Interviewer: The target is an EthD domain-containing protein from Chloroflexota.

Its sequence is: MVKVIALYRVPLDPEAFERWYVQHLARIERIPHLRRVEVSRIWGTPAGASPFHLMVEMYFEDRAALEAALRSPEAAEASADLARAMAGQVLVMFADAFEEERSVGG

The starting minibinder is: NNSSENSPTKRKLTKQILERLGDVPAMDVALGIINSMYGEYGELVKKVVEAVEAGDIEAAEKYLLQLPEEVLKVLLELIKRYSQ

Structure prediction before any mutation:
Amino acid sequence: MVKVIALYRVPLDPEAFERWYVQHLARIERIPHLRRVEVSRIWGTPAGASPFHLMVEMYFEDRAALEAALRSPEAAEASADLARAMAGQVLVMFADAFEEERSVGG
Amino acid sequence: NNSSENSPTKRKLTKQILERLGDVPAMDVALGIINSMYGEYGELVKKVVEAVEAGDIEAAEKYLLQLPEEVLKVLLELIKRYSQ
Repeated sequence: MVKVIALYRVPLDPEAFERWYVQHLARIERIPHLRRVEVSRIWGTPAGASPFHLMVEMYFEDRAALEAALRSPEAAEASADLARAMAGQVLVMFADAFEEERSVGG
Repeated sequence: NNSSENSPTKRKLTKQILERLGDVPAMDVALGIINSMYGEYGELVKKVVEAVEAGDIEAAEKYLLQLPEEVLKVLLELIKRYSQ
């Protein structure tokens, strides 16, 4: 599995962000080869407040599936929507995703 | 507002990007990636996105020339990568 990580900074207007995000998520869900979306609402850090509000992780089977998705008109529409609405307020990263085996009793 | 950084290389990169304005999907993906990588230029990138989608070549050129040469190089490379 591979994933796209979108990390959103705390918005100046949380209600406007939420209204936009609902519509943006609908665009993302049309992207071909998308397997799963995980959303994390960030509430803080060990030192207190967080500069980040929301983390969205979008999963694809492999890098080839992600590359094919990025060539789609659906991904183009979502990318433009993101750049228009979140100018400099979102970090987007690609990662390999895998699970570590948990130790028993550790 | 940085016309002193307007090198011949930067003008050449901008011209090459403008030649690809017809490939709106590739341009949109590339600009979305630039928005993430170079967040300090996010407002300029937004204006470029809006100009590209409007087909406004003069506006697109105006805003592209305000980006650093390094950003233009990466943008052109991404457009080529995602072109059909």

Designer: Every structure and binding outcome here comes from prediction, not measurement.

Interviewer: The first mutant is Lys46Arg, in the binder's third helix, where lysine rests against target Arg84 and Ala87. What happens?

Designer: Predicted affinity is lower, so the starting design remains the current lead. The mutant has no reliable pose to explain why, but keeping the positive charge is evidently not enough.

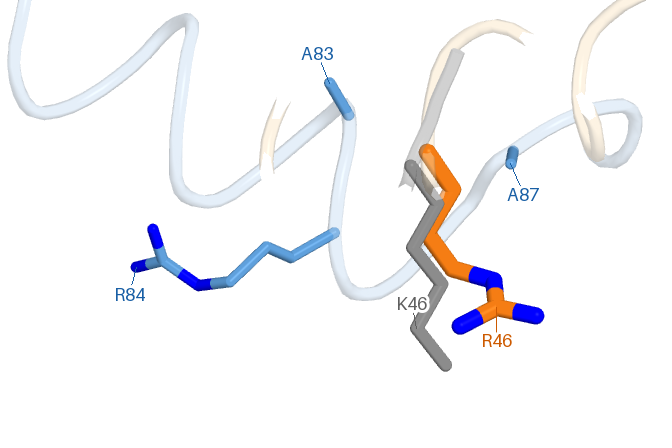
Lys46Arg, with the old side chain gray, the new one orange, and target Arg84, Ala83 and Ala87 blue. Only one of the repeated predictions is pictured each time, with dashes for its possible hydrogen bonds; some don't hold up in repeat predictions, and the text doesn't count them.

Interviewer: Binder Gly32, in the second helix, only grazes target Ser79 and Ala83. What does Gly32Ala do?

Designer: It is computed to be strongly favorable and becomes the current lead. Alanine packs against target Ser79, although binder Asn35 loses its contact with target Ala83. The added methyl probably fills a small gap, and alanine may also steady the helix better than flexible glycine.

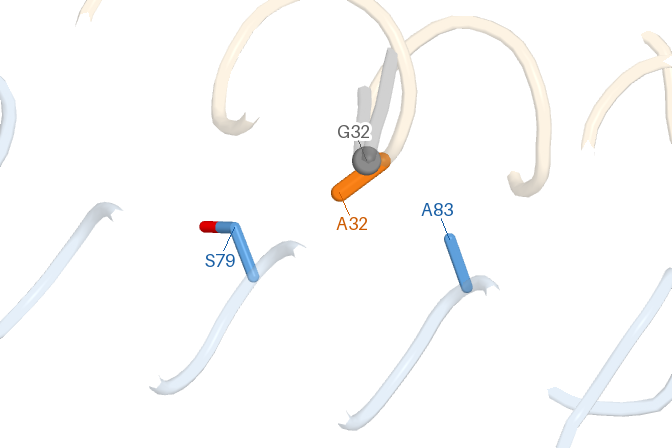
Gly32Ala beside target Ser79 and Ala83.

Interviewer: Along that helix, Asn35 hydrogen-bonds to the backbone of target Met86 and Gly88 and touches Ala87 between them. How about Asn35Phe?

Designer: Predicted affinity is far lower, and asparagine stays. The mutant cannot be placed with confidence, but a phenyl ring cannot make those hydrogen bonds and may be too bulky for this target loop.

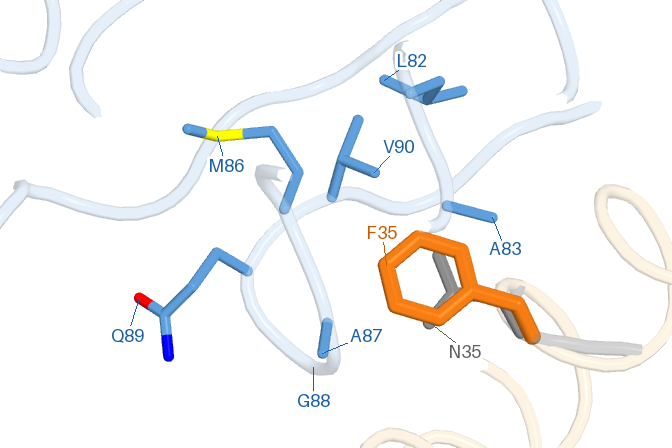
Asn35Phe with target residues including Met86, Ala87 and Gly88.

Interviewer: Arg81, in the binder's fifth helix, forms a salt bridge with target Glu67, and its backbone hydrogen-bonds to target Arg71. And Arg81Ala?

Designer: That replacement is computed to be very unfavorable and is dropped. Its pose is uncertain, so I can only infer that losing a long polar side chain near target Glu67 is costly.

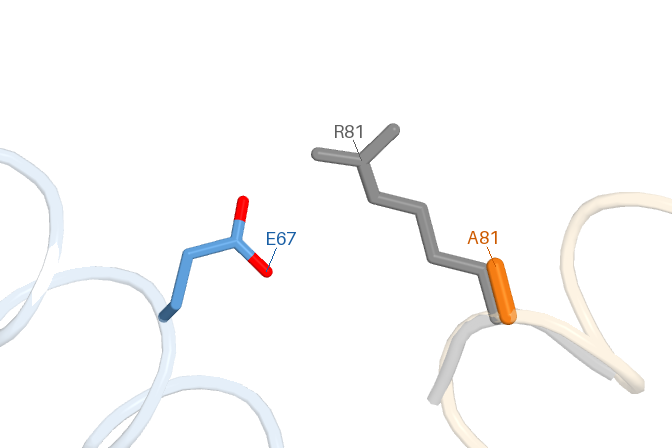
Arg81Ala laid onto the earlier design's pose, with target Glu67.

Interviewer: The binder's terminal Gln84 hydrogen-bonds to the backbone of target Arg71. What comes of Gln84Met?

Designer: Predicted affinity is about the same, so the current lead stands. Methionine lies against target Arg71, perhaps trading a hydrogen bond for packing of similar worth.

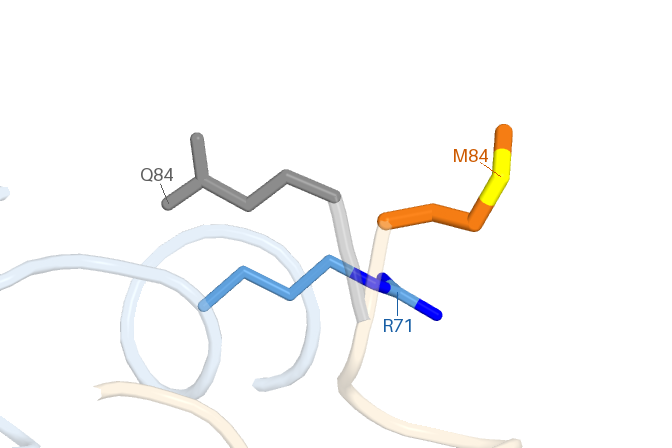
Gln84Met next to target Arg71.

Interviewer: What about Glu43Asp, in the binder's third helix, where glutamate just brushes target Ala87?

Designer: It is computed to be neutral and is not kept. Aspartate makes the same marginal contact, so side-chain length probably matters little between these two acids.

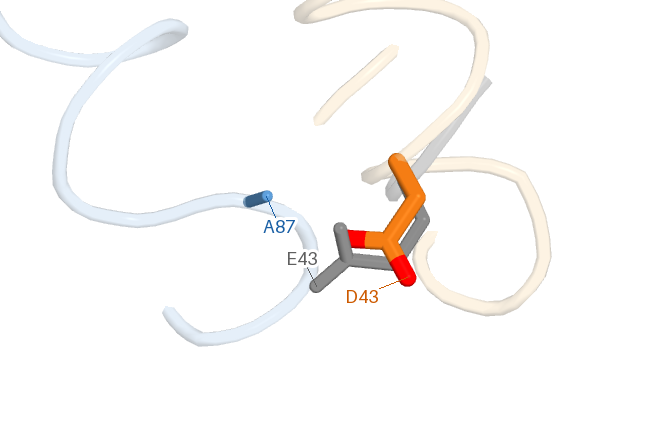
Glu43Asp near target Ala87.

Interviewer: Asp28, in the binder's second helix, sits against target Ala76 and Ala80. How does Asp28Lys fare?

Designer: Predicted affinity is much higher, and Lys28 joins Ala32 in the current lead. Lysine keeps both alanine contacts and adds a salt bridge to target Glu77. Binder Asn35 regains target Ala83, while binder Glu53 comes close to the like charge of target Glu77. The gain could come from the new bridge, from removing an acid near that glutamate, or from a longer side chain covering the alanines.

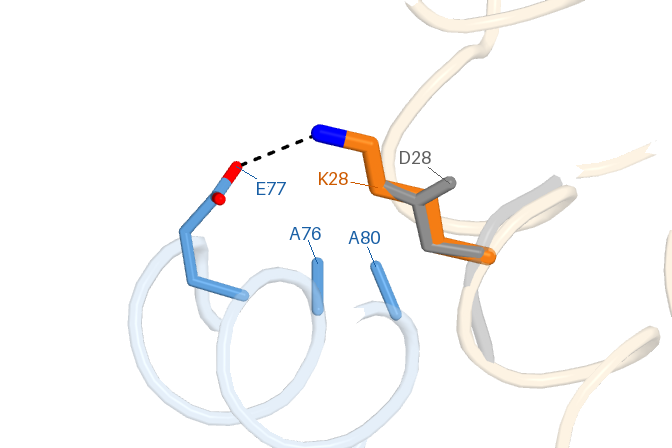
Asp28Lys with target Ala76, Glu77 and Ala80.

Interviewer: So binder Lys28 now touches target Ala76 and Ala80 and pairs with Glu77. What happens with Lys28Ile?

Designer: It is computed to be strongly unfavorable, and lysine stays. Isoleucine contacts target Ala76, Ser79 and Ala80, but the salt bridge goes, as does binder Asn35's contact with target Ala83. Binder Glu53 is no longer close to target Glu77. The lost charge is one possible cause. Shape is another, since isoleucine branches right next to the backbone and may sit awkwardly between closely packed helices.

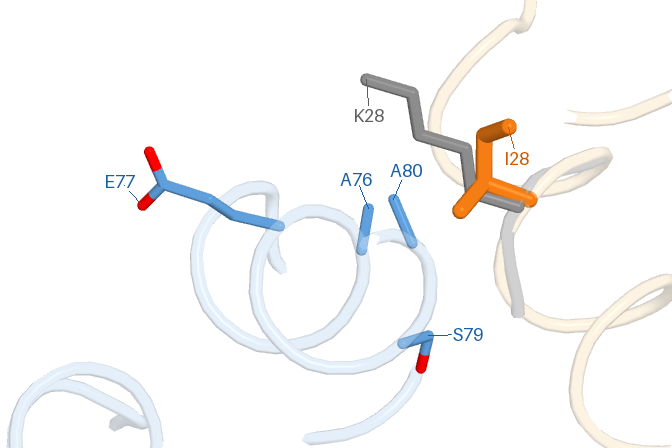
Lys28Ile with target Ala76, Glu77, Ser79 and Ala80.

Interviewer: Tyr38 lies in a binder loop and makes no lasting contact with the target. What does Tyr38Phe change?

Designer: Predicted affinity hardly moves, and tyrosine is retained. Phenylalanine does not engage the target either, so the hydroxyl seems to play no part at the interface.

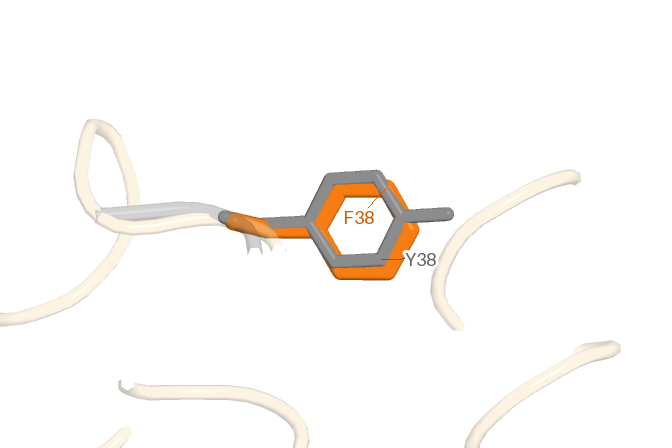
Tyr38Phe, with no target residue near enough to draw.

Interviewer: And Val74Glu, in the binder's fifth helix, where valine has no consistent target partner?

Designer: The replacement is computed to be neutral, leaving the current lead in place. Glutamate also finds no partner, which probably explains why even a new charge makes little difference.

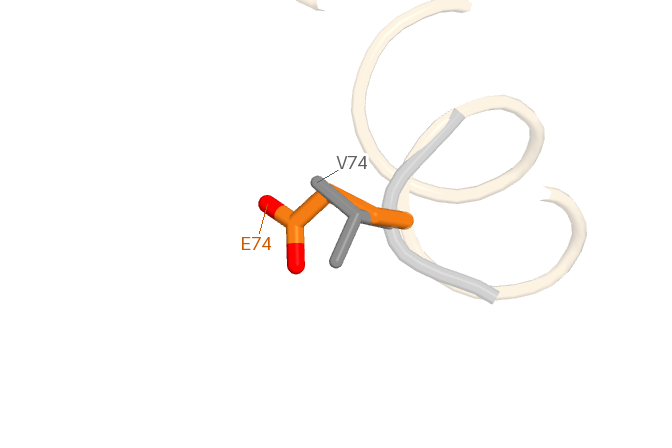
Val74Glu, with no target residue within drawing range.

Interviewer: Ser36, in the binder's second helix, touches target Leu91 and Val92 and hydrogen-bonds to the latter's backbone. What about Ser36Ala?

Designer: Predicted affinity is much lower, so serine stays. Alanine retains only the packing against target Val92. The hydroxyl likely matters because it satisfies a backbone group on the target's strand, which a methyl cannot do.

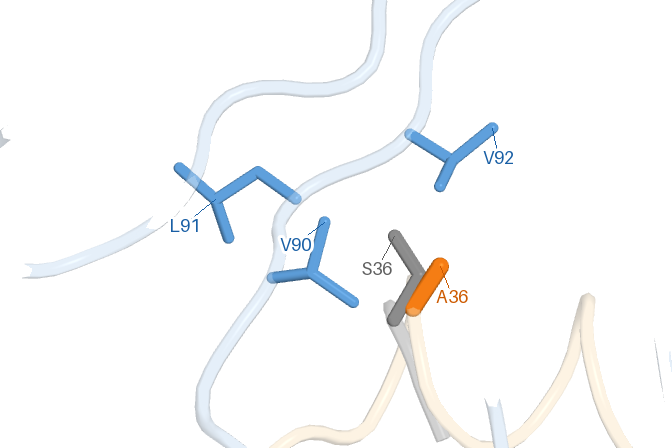
Ser36Ala beside target Val90, Leu91 and Val92.

Interviewer: Glu53, in the binder's third helix, lies against target Arg84 in a salt bridge, with target Glu77 nearby. How does Glu53Asp do?

Designer: There is no real change in predicted affinity, and it is not adopted. Aspartate keeps the bridge but sheds both the packing and the close like charge. Those changes may cancel, or the bridge may be what chiefly counts.

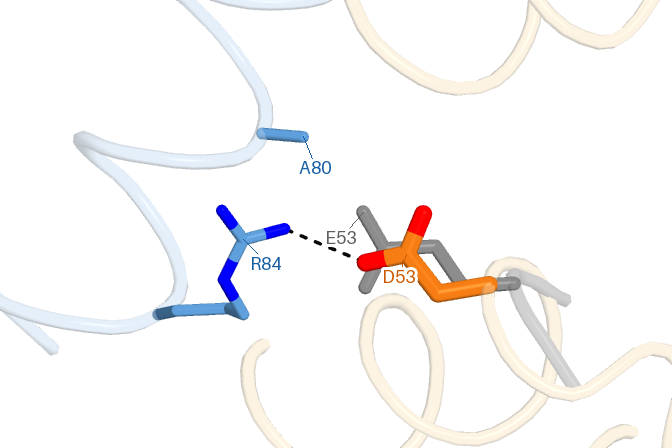
Glu53Asp with target Ala80 and Arg84.

Interviewer: Back at binder Ser36, with its hydrogen bond to target Val92 and its contact with Leu91, what does Ser36Phe give?

Designer: It is computed to be highly unfavorable and is discarded. The ring reaches target Leu82, Val90 and Val92, but the hydrogen bond disappears. Binder Asn35 also loses its bond to target Met86 and its packing against target Ala83 and Ala87. The hydrophobic contacts apparently cannot repay the missing hydroxyl and a disturbed neighbor.

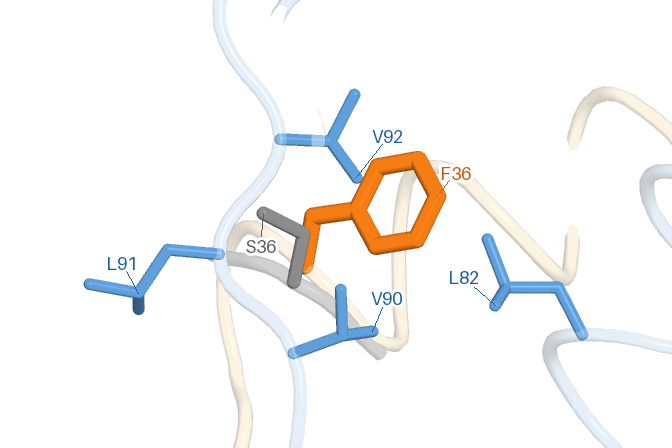
Ser36Phe among target Leu82, Val90, Leu91 and Val92.

Interviewer: What about Lys28Phe, at the binder lysine that covers target Ala76 and Ala80 and bridges to Glu77?

Designer: Predicted affinity is roughly level, so the current lead keeps lysine. Phenylalanine covers both alanines without a salt bridge. Binder Asn35 loses target Ala83, and binder Glu53 is no longer near target Glu77. Isoleucine shares all those losses, which suggests that its problem is shape and that the bridge is dispensable.

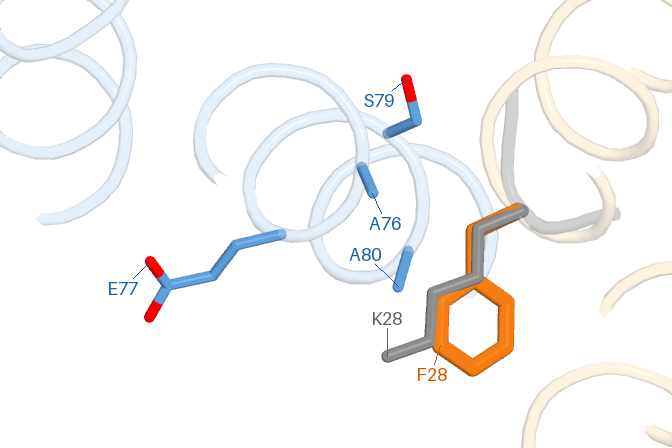
Lys28Phe with target Ala76, Glu77, Ser79 and Ala80.

Interviewer: Pro25, in the binder's second helix, scarcely reaches target Ala76. What follows from Pro25Lys?

Designer: It is computed to be neutral and is not carried forward. Lysine meets target Ser72, Pro73 and Ala76, so added contact alone does not predict the outcome. Perhaps the cost of ordering a flexible side chain offsets it.

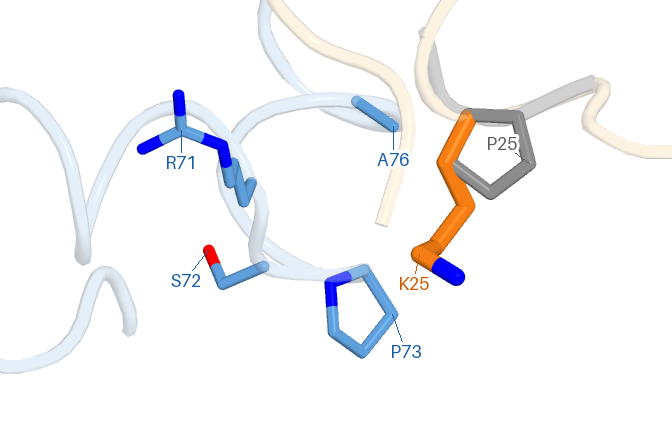
Pro25Lys with target Arg71, Ser72, Pro73 and Ala76.

Interviewer: And Lys28Met, again replacing the binder's partner for target Ala76, Glu77 and Ala80?

Designer: Predicted affinity is essentially unchanged, and lysine remains. Methionine touches both alanines with no bridge. Binder Val29 loses target Ala76, binder Asn35 loses target Ala83, and binder Glu53 no longer sits near target Glu77. Lysine, phenylalanine and methionine all offer nonpolar reach with no branch at the beta carbon, which may be what separates them from aspartate and isoleucine.

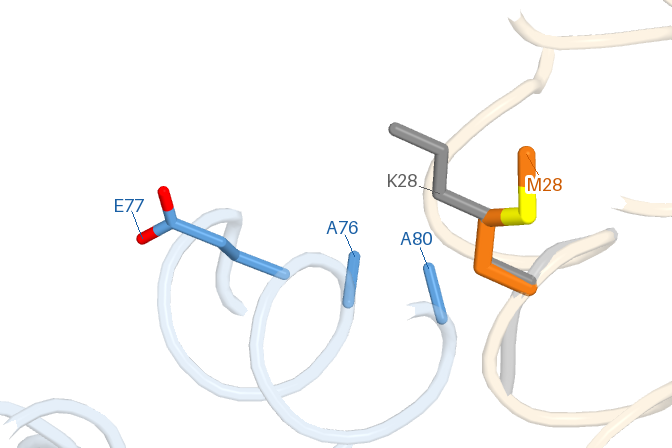
Lys28Met beside target Ala76, Glu77 and Ala80.

Interviewer: Binder Pro25 still has only its glancing contact with target Ala76. How does Pro25Asn fare?

Designer: Predicted affinity is higher, and this mutant becomes the current lead. Asparagine settles against target Pro73 and Ala76. Lysine also removes the proline and reaches those residues without a gain, so the compact side chain may simply fit better. The contacts alone do not settle it.

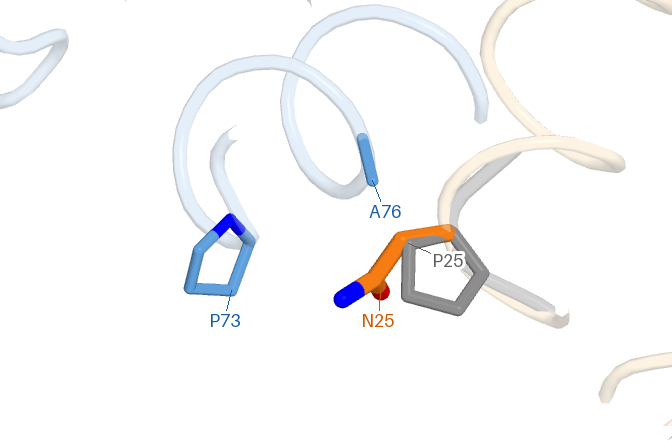
Pro25Asn next to target Pro73 and Ala76.

Interviewer: What does Arg81Gln do, given the binder arginine's salt bridge to target Glu67 and its backbone bond to target Arg71?

Designer: It is computed to be about neutral, and arginine stays. The backbone bond survives, while the bridge is lost, along with binder Val29's contact with target Leu70. Set beside the alanine result in an earlier lead, this suggests that a long polar side chain matters more than the charge.

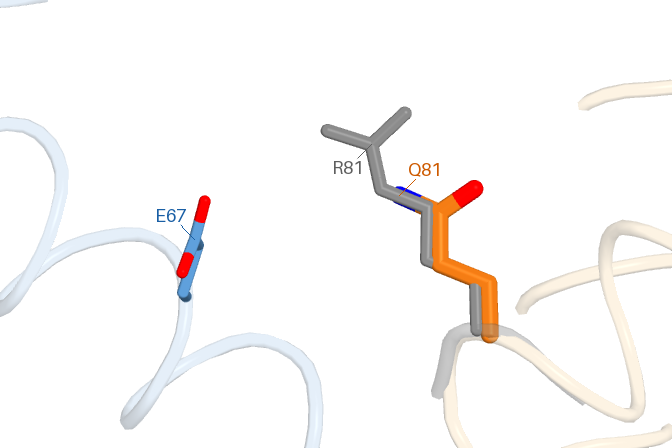
Arg81Gln near target Glu67.

Interviewer: With Asn25 in the binder, Ser36 still touches target Leu91 and Val92 and bonds to the Val92 backbone. What does Ser36Ala do in this setting?

Designer: Predicted affinity is lower again, though less sharply, and serine is kept. Alanine once more makes only the packing contact with target Val92. A loss in both backgrounds supports a role for the hydroxyl.

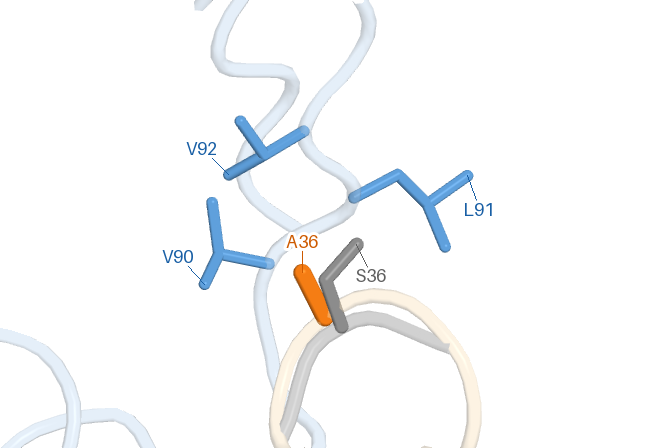
Ser36Ala with target Val90, Leu91 and Val92.

Interviewer: Which design comes out best overall?

Designer: The one carrying Pro25Asn+Asp28Lys+Gly32Ala, all in the binder's second helix. Its predicted affinity is far higher than the starting design's, and its interface is modelled with confidence.

Its sequence is: NNSSENSPTKRKLTKQILERLGDVNAMKVALAIINSMYGEYGELVKKVVEAVEAGDIEAAEKYLLQLPEEVLKVLLELIKRYSQ

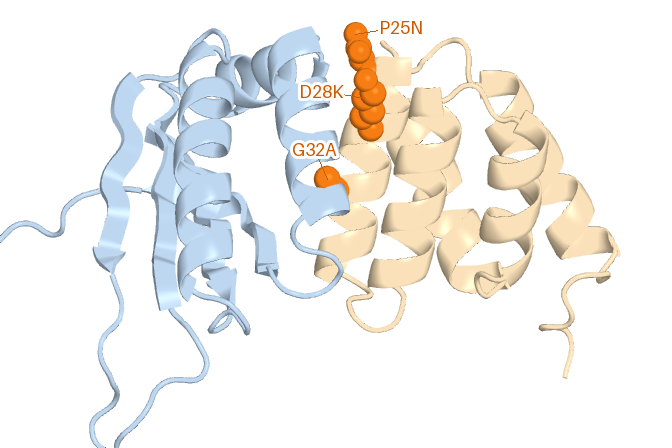
The whole final complex, with the target pale blue, the binder pale orange, and side chains that differ from the start as orange spheres.

Interviewer: What does this target want from a binder?

Designer: The predictions favor a binder helix fitted closely to the target helix running from Pro73 to Arg84. At binder position 25, they prefer compact asparagine to proline or lysine. At 28, they favor lysine, methionine or phenylalanine across target Ala76 and Ala80, with the bridge to Glu77 optional. At 32, they prefer alanine to glycine against target Ser79.

They also favor small polar side chains that bond to the target's backbone: binder Asn35 to Met86 and Gly88, and binder Ser36 to Val92. Around target Arg84, the binder keeps Lys46, the unvaried Val49 and Glu50, and either acid at 53. Binder position 81 accepts arginine or glutamine near target Glu67.

In the binder, the predictions argue against aspartate or isoleucine at 28, phenylalanine at 35 or 36, alanine at 36 or 81, and arginine at 46. Above all, they disfavor trading the hydrogen bonds at 35 and 36 for hydrophobic bulk.